A nanobody against a bacterial DUF6984 protein

The starting design is a nanobody that sits against the strands and neighbouring loops of a bacterial DUF6984 domain-containing protein, using all three CDR loops and a little framework. Every structure and outcome here comes from computation, and no affinity is measured.

Target sequence: MELNRKPTNQEVKLITLLLDKSGLSFPDDWYKKLLVCQINDGEMRSLHLFPEGKIIENRSFGEQISEYQFKDSDGVDVIVSLNIDDNGELFELDIWKTNFEKLIQLPD

Starting nanobody: EVQLVESGGGLVQAGGSLRLSCAASGFTFSESHMGWYRQAPGKQRVVVASILTGGLAEYPDSVKGRFTISRDNAKNTVYLQMNSLKPEDTAVYYCAKINGAGNVHGHWGQGTQVTVSS

In silico complex, binder last:
């Protein structure tokens, strides 16, 4: 848990896309108090998500609510998943470069 | 409720082949990405193959060309064909329902031992 920070604009855009794909309703201002922490996953840039700025331990994965696939700059497929915990709160943005190497670039 | 049961492991001489199977239940298999991981004694569990819902497979360089992952959605089964086995492939092999890079949220099988003798 190195740094709890505000998400970048690029990260907000990606999470917004995934929220839209989920078909679930979230408040329009979900991002304003969101904190994120980068997961140590070999620099794929996955994030732990902390809604309302609350750092809560012992949260359990609930389910994936959406996913999005894009190609990294080297042509390798990347799958991005938005996950909620077992209470329905934003939990994790999981970025899986499918050859398990470092992510080169998030999508614009 | 997710259950994954690996089988097909054993003792084999270097250069040999084994085919691992993983029977899956408790989730919509055809809509899930699947993988094979291995853990050698004293080492971290690492991926050796992944397969997407559409059938696209990926491998690390250490096994590429020797290992082949496949899936049979009608049987809810994932396979790992391992050819040209080497002693360094000795490990417990685990089937997993993948939720992302190393983020297998509690969806591991019990594992099957593969031992490759020199």
């Amino acid at each position: 848990m190195e740094l709890n920070r505000k998400p970048t604009n690029q990260e907000v855009k990606l999470i917004t896309l995934l929220l839209d794909k989920s078909g679930l309703s979230f408040p329009d201002d979900w991002y304003k108090k969101l904190l994120v922490c980068q997961i140590n996953d070999g620099e794929m840039r996955s994030l732990h998500l902390f809604p309302e700025g609350k750092i809560i331990e012992n949260r359990s994965f609930g389910e994936q609510i959406s996913e999005y696939q894009f190609k990294d700059s080297d042509g390798v497929d990347v799958i991005v998943s938005l996950n909620i915990d077992d209470n329905g709160e934003l939990f994790e943005l999981d970025i899986w470069k499918t050859n398990f190497e470092k992510l080169i670039q998030l999508p614009d | 409720e997710v259950q994954l049961v690996e089988s097909g492991g054993g003792l084999v001489q270097a250069g040999g082949s084994l085919r691992l199977s993983c029977a899956a239940s408790g989730f919509t298999f055809s809509e899930s990405h699947m993988g094979w991981y291995r853990q050698a004694p004293g080492k971290q569990r690492v991926v050796v193959a992944s397969i997407l819902t559409g059938g696209l497979a990926e491998y690390p360089d250490s096994v590429k060309g020797r290992f082949t992952i496949s899936r049979d959605n009608a049987k809810n089964t994932v396979y790992l064909q391992m050819n040209s086995l080497k002693p360094e492939d000795t490990a417990v092999y685990y089937c997993a329902k993948i939720n992302g890079a190393g983020n297998v949220h509690g969806h591991w099988g019990q594992g099957t031992q593969v031992t490759v003798s020199s």

Numbering runs sequentially along each chain, without an antibody scheme. Target W96 is surrounded by binder H33 from CDR1, S50 and L52 from CDR2, and I98 and A101 from CDR3. To one side, binder L56 meets target D77, binder E58 meets target T98 and N99, and framework V47 rests on target F100. Along CDR3, N103 and the backbone of G100 hydrogen-bond to target D94, while binder H105 bonds to target E92 and leans on target F61. Each trial makes its replacements in the running best, initially this nanobody.

Trial 1 makes the replacements L52M and L56V, and predicted affinity is about the same. Methionine keeps the leucine's contacts with target I79 and T98 while trading W96 for D77, and the shorter valine only grazes D77. A flexible hydrophobic chain seems an adequate substitute at binder 52, but neither replacement is kept.

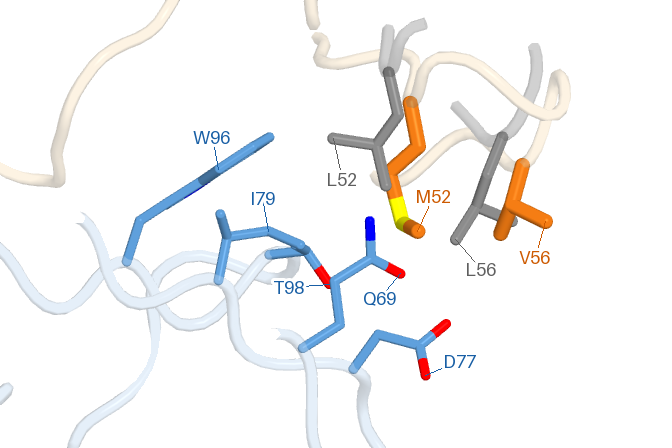
Binder L52M and L56V near target D77, I79, W96 and T98, with old side chains gray, new ones orange and target residues blue. The close-ups each come from a single predicted structure, whose polar contacts are dashed; a bond that most other predictions lack is treated as absent in the text.

Trial 2 pairs E58G with N99S and leaves predicted affinity essentially unchanged. Glycine gives up the glutamate's packing against target T98 and N99, and serine, like the asparagine before it, hardly reaches the target. Binder P60 gains contact with target F100, while binder H33 and L52 lose target I79 and T98 respectively. These shifts may offset one another, and the start remains the running best.

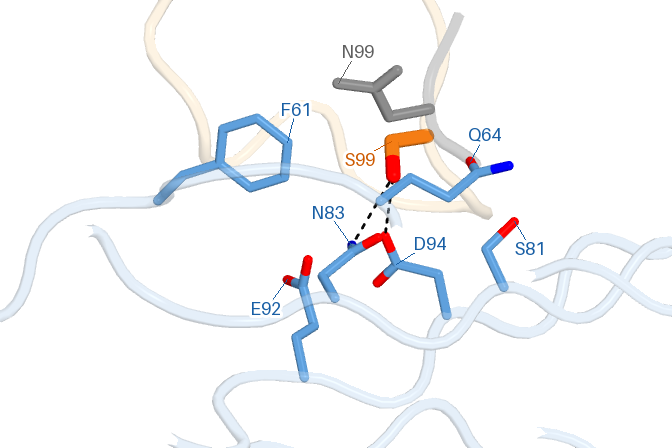
Binder N99S near target F61, Q64, S81, N83 and D94.

In trial 3, H33N and E58L give lower predicted affinity. The histidine had hydrogen-bonded to target E67 and packed against I79 and W96, a double job that the smaller asparagine may be unable to do. The variant cannot be placed reliably on the target, however, so its contacts are unknown and either replacement could be responsible.

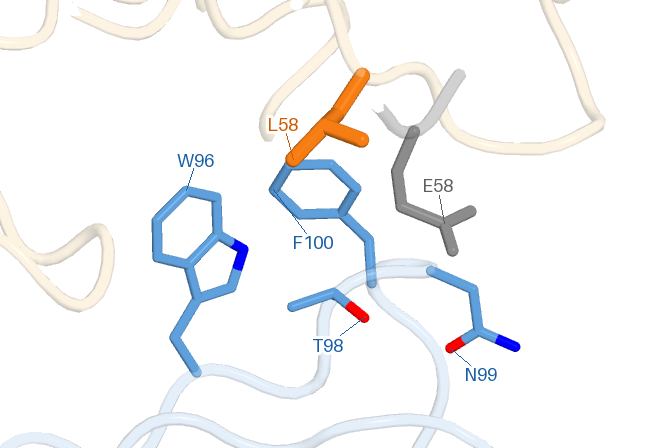
Binder E58L near target W96, T98, N99 and F100.

Trial 4 introduces L56T and G102Y, and predicted affinity is higher. Threonine loosens the contact with target D77. At binder 102, where glycine merely brushed target F100, tyrosine packs against target I39 and D41. Covering these loop residues with a large ring is a plausible source of the gain, though the two effects are not separated. Both replacements enter the running best.

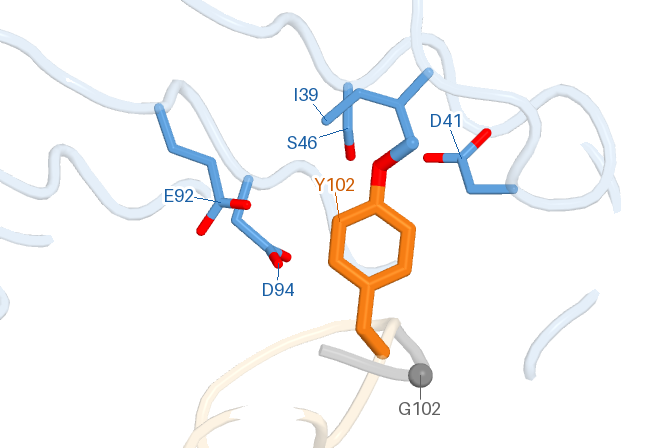
Binder G102Y near target I39, D41 and S46.

With Y102D and V104K in trial 5, predicted affinity is higher again. Aspartate gives up the tyrosine's packing and finds no lasting partner. Lysine, replacing a valine that made no stable contact, forms salt bridges with target E92 and D94 and lies against D94. A positive charge suits this acidic pair and probably outweighs the lost ring. Both replacements are carried forward.

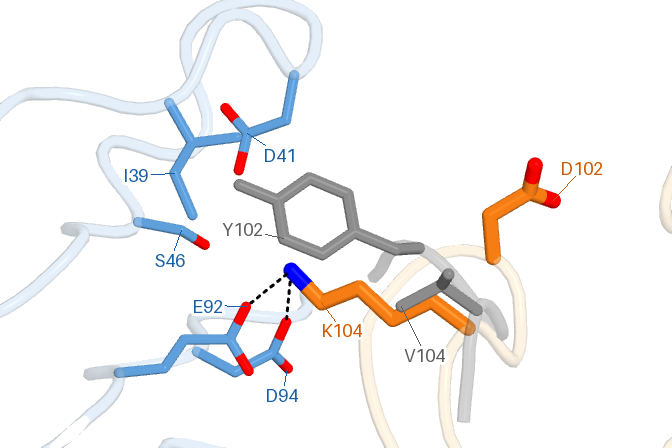
Binder Y102D and V104K near target I39, D41, E92 and D94.

Trial 6 tests H33F and N99E, which lower predicted affinity. Phenylalanine packs against target E67, I79 and W96 but cannot make the histidine's hydrogen bond to E67. The new glutamate skims target D94, bringing like charges together, and binder K104 loses its salt bridge and packing there. Either lost polar interaction could matter, and new contacts from binder A101 to target D41 and M44 apparently do not compensate.

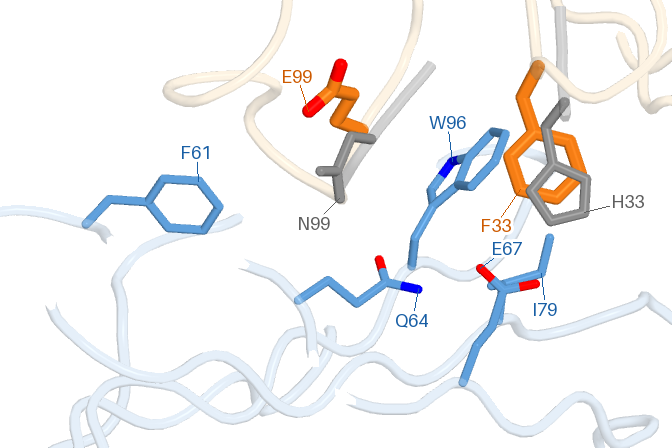
Binder H33F and N99E near target F61, Q64, E67, I79 and W96.

Trial 7 combines I98W and H105R. Predicted affinity is far lower, and no dependable pose emerges. The isoleucine had rested on target W96, while the histidine had packed against target F61 and E92 and hydrogen-bonded to E92. Both new side chains are larger, so crowding is a reasonable guess. Adding a positive charge near the acidic pair is evidently no guarantee of a gain.

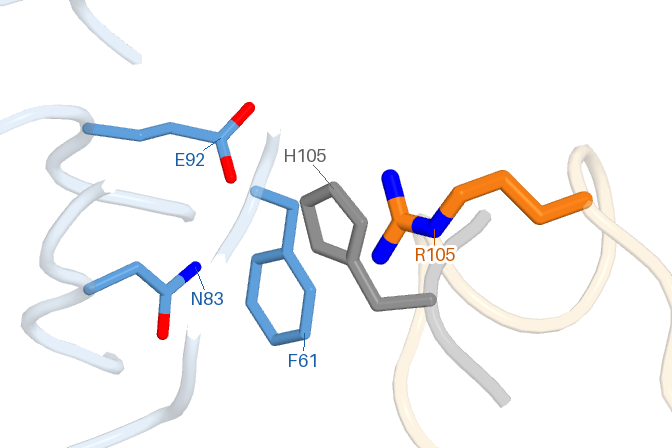
Binder H105R, laid onto the earlier design's pose, near target F61, N83 and E92.

S50N and L52S, in trial 8, also leave predicted affinity far lower. Binder S50 had touched target W96, and binder L52 had spanned target D77, I79, W96 and T98. The variant's placement is uncertain, but serine at 52 would remove much of that hydrophobic cover, and asparagine at 50 would need more room beside the tryptophan.

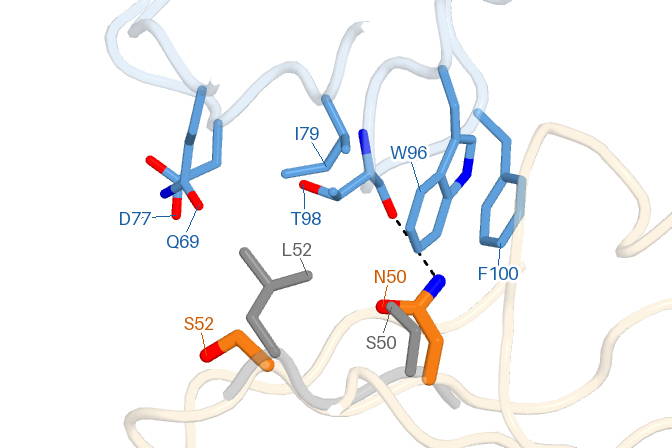
Binder S50N and L52S near target D77, I79, W96, T98 and F100.

Trial 9 makes N99H and G100F in CDR3, and predicted affinity is much lower. Histidine makes only glancing contact, as asparagine did. The new phenylalanine hydrogen-bonds through its backbone to target D94, which glycine had only brushed, but the whole pose shifts. Binder A101 leaves target W96, and binder K104 loses its salt bridge to target E92 and its packing on D94. The loop may be rearranging to house the extra bulk.

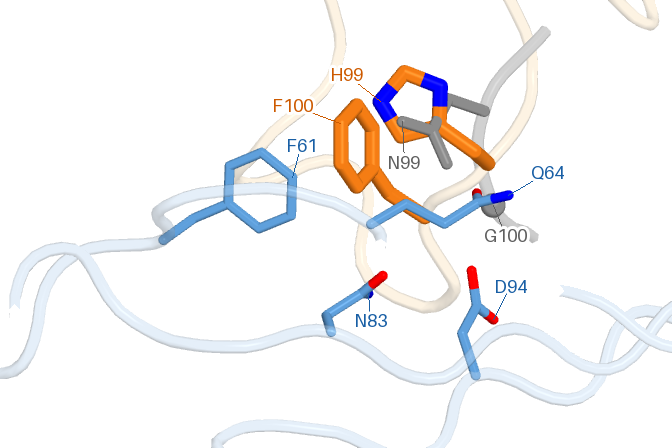
Binder N99H and G100F near target F61, Q64, N83 and D94.

For trial 10, the replacements are H33D and A101P, and predicted affinity is far lower. Without a trustworthy pose, only the old contacts offer clues. Aspartate would put a negative charge where histidine bonded to target E67. Alanine had packed on target W96 and made a backbone hydrogen bond to D94, which proline, with its restricted backbone and no amide hydrogen, could disrupt.

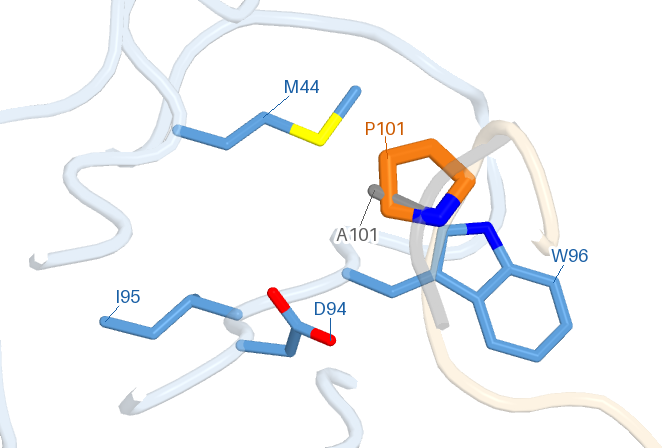
Binder A101P near target M44, D94, I95 and W96.

Trial 11 applies N99L and D102Y to the running best, still the design from trial 5. Predicted affinity is far higher. Leucine packs against target F61 and Q64, which asparagine only skimmed, giving the phenyl ring a nonpolar partner. Tyrosine replaces an unengaged aspartate and this time settles against target M44 and F100. Both add hydrophobic contact, and removing a negative charge near an acidic surface may also help. Neither can be credited alone, and both join the running best.

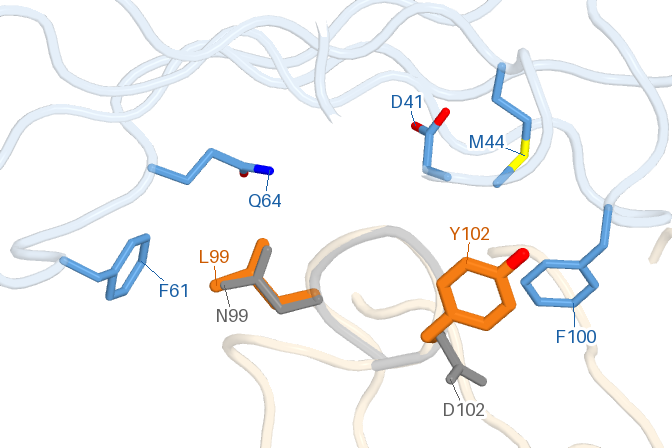
Binder N99L and D102Y near target M44, F61, Q64 and F100.

Trial 12 brings T56Y and H105I, with much lower predicted affinity and no reliable placement. Isoleucine cannot reproduce the histidine's hydrogen bond to target E92, and its branched shape may fit target F61 less well. Tyrosine also adds bulk where threonine just reached target D77, so the cause remains open.

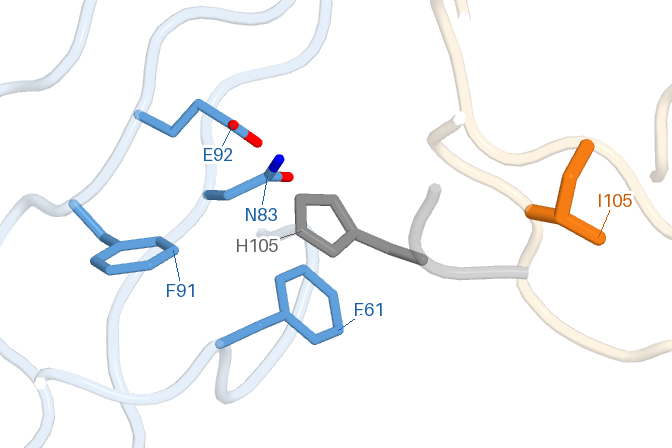
Binder H105I, laid onto the earlier design's pose, near target F61, N83, F91 and E92.

After L52Y and G100P in trial 13, predicted affinity is far lower. The new contacts cannot be determined with confidence. Tyrosine may be too large for the leucine's place against target I79 and W96, while proline may forbid a backbone shape that glycine allows beside target D94 and W96.

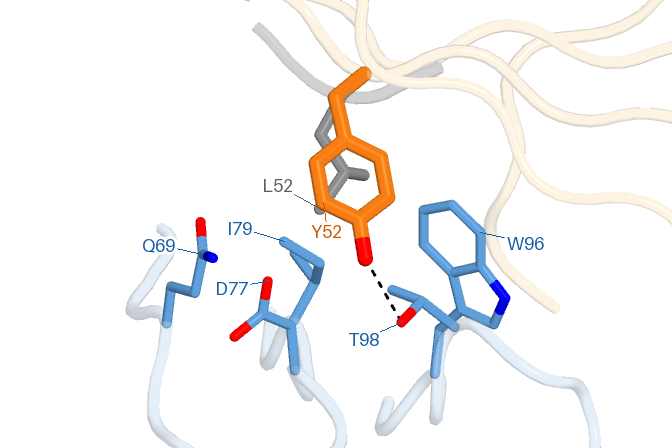
Binder L52Y near target D77, I79, W96 and T98.

Trial 14 tries L52H and Y102L, and predicted affinity comes out lower. Histidine gains a hydrogen bond to target D77 and keeps I79 and T98, but loses W96. Leucine at binder 102 touches target D41 in place of M44 and F100. Elsewhere, binder S50 bonds to the backbone of target T98 and binder A101 reaches target M44, while binder K104 loses its salt bridge and packing with target D94. Methionine at 52 also lost W96 in trial 1 without a net penalty, so the losses at binder 102 and 104 may matter more.

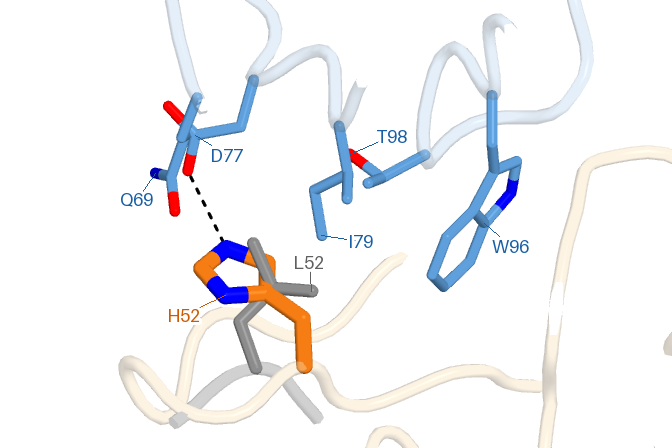
Binder L52H near target D77, I79, W96 and T98.

In trial 15, E58R and G100D make predicted affinity much lower, and the pose is unresolved. Glutamate had packed against target T98, though trial 2 suggests that contact is dispensable. The longer arginine may fit poorly, or aspartate may crowd the glycine's space and repel target D94.

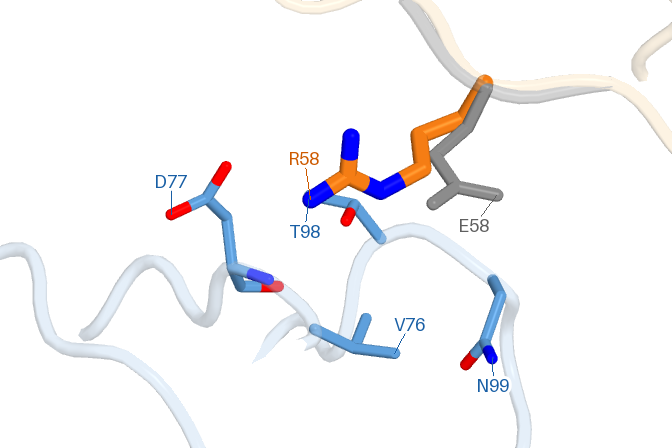
Binder E58R, laid onto the earlier design's pose, near target V76, D77, T98 and N99.

Trial 16 uses L52F and H105Y, and predicted affinity is lower. Phenylalanine keeps target I79, W96 and T98 but loses D77, and binder S50 slips off target W96. Tyrosine preserves the histidine's packing on target F61 and E92, along with the hydrogen bond to E92. These modest contact changes do not clearly explain the decline, and neither replacement is kept.

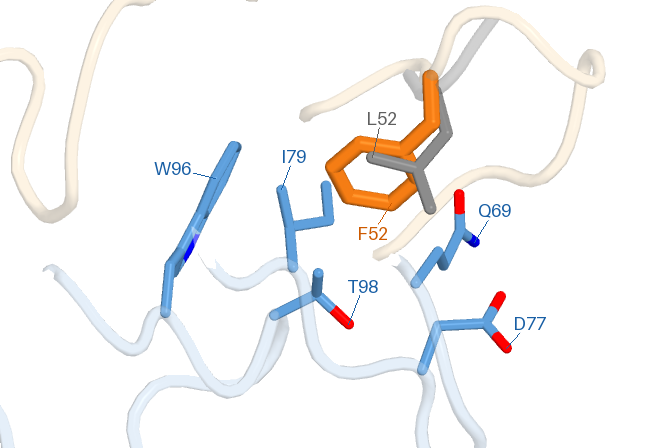
Binder L52F near target D77, I79, W96 and T98.

The best design overall is the one from trial 11. It differs from the start by L56T, N99L, G102Y and V104K, with far higher predicted affinity and a confidently modelled interface.

Final nanobody: EVQLVESGGGLVQAGGSLRLSCAASGFTFSESHMGWYRQAPGKQRVVVASILTGGTAEYPDSVKGRFTISRDNAKNTVYLQMNSLKPEDTAVYYCAKILGAYNKHGHWGQGTQVTVSS

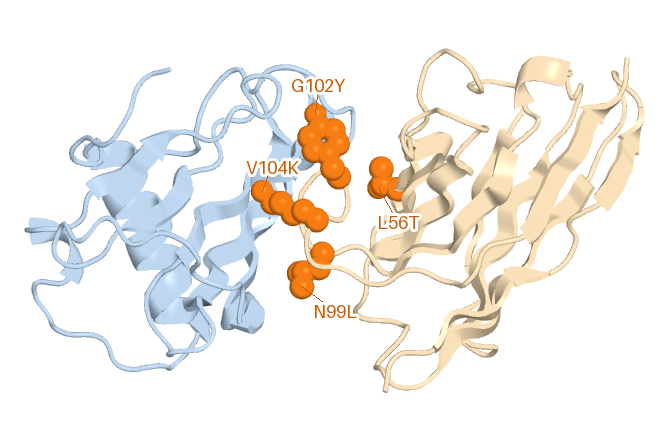
The whole final complex, with the target pale blue, the binder pale orange and the side chains that differ from the start as orange spheres.

The predictions favor a binder that surrounds target W96 and neighbouring I79 with small or medium side chains: H33, which also bonds to target E67, together with S50, L52, I98 and A101. Binder 52 appears to suit a nonaromatic hydrophobic chain, leucine or methionine. At the target's acidic E92 and D94, they favor lysine at binder 104, supported by hydrogen bonds from H105 and the A101 backbone. Around this core, they favor leucine at binder 99 against target F61 and Q64, and tyrosine at binder 102 against target M44 and F100. Binder 56 and 58 seem to tolerate smaller residues.

Because replacements come in pairs, the cautions are inferences. The predictions argue against acidic residues at binder 33, 99 or 100, replacing the glycine at 100, proline at 101, rings or serine at 52, extra bulk at 98, and exchanging either interface histidine. They favor added packing that leaves the salt bridges of binder K104 intact.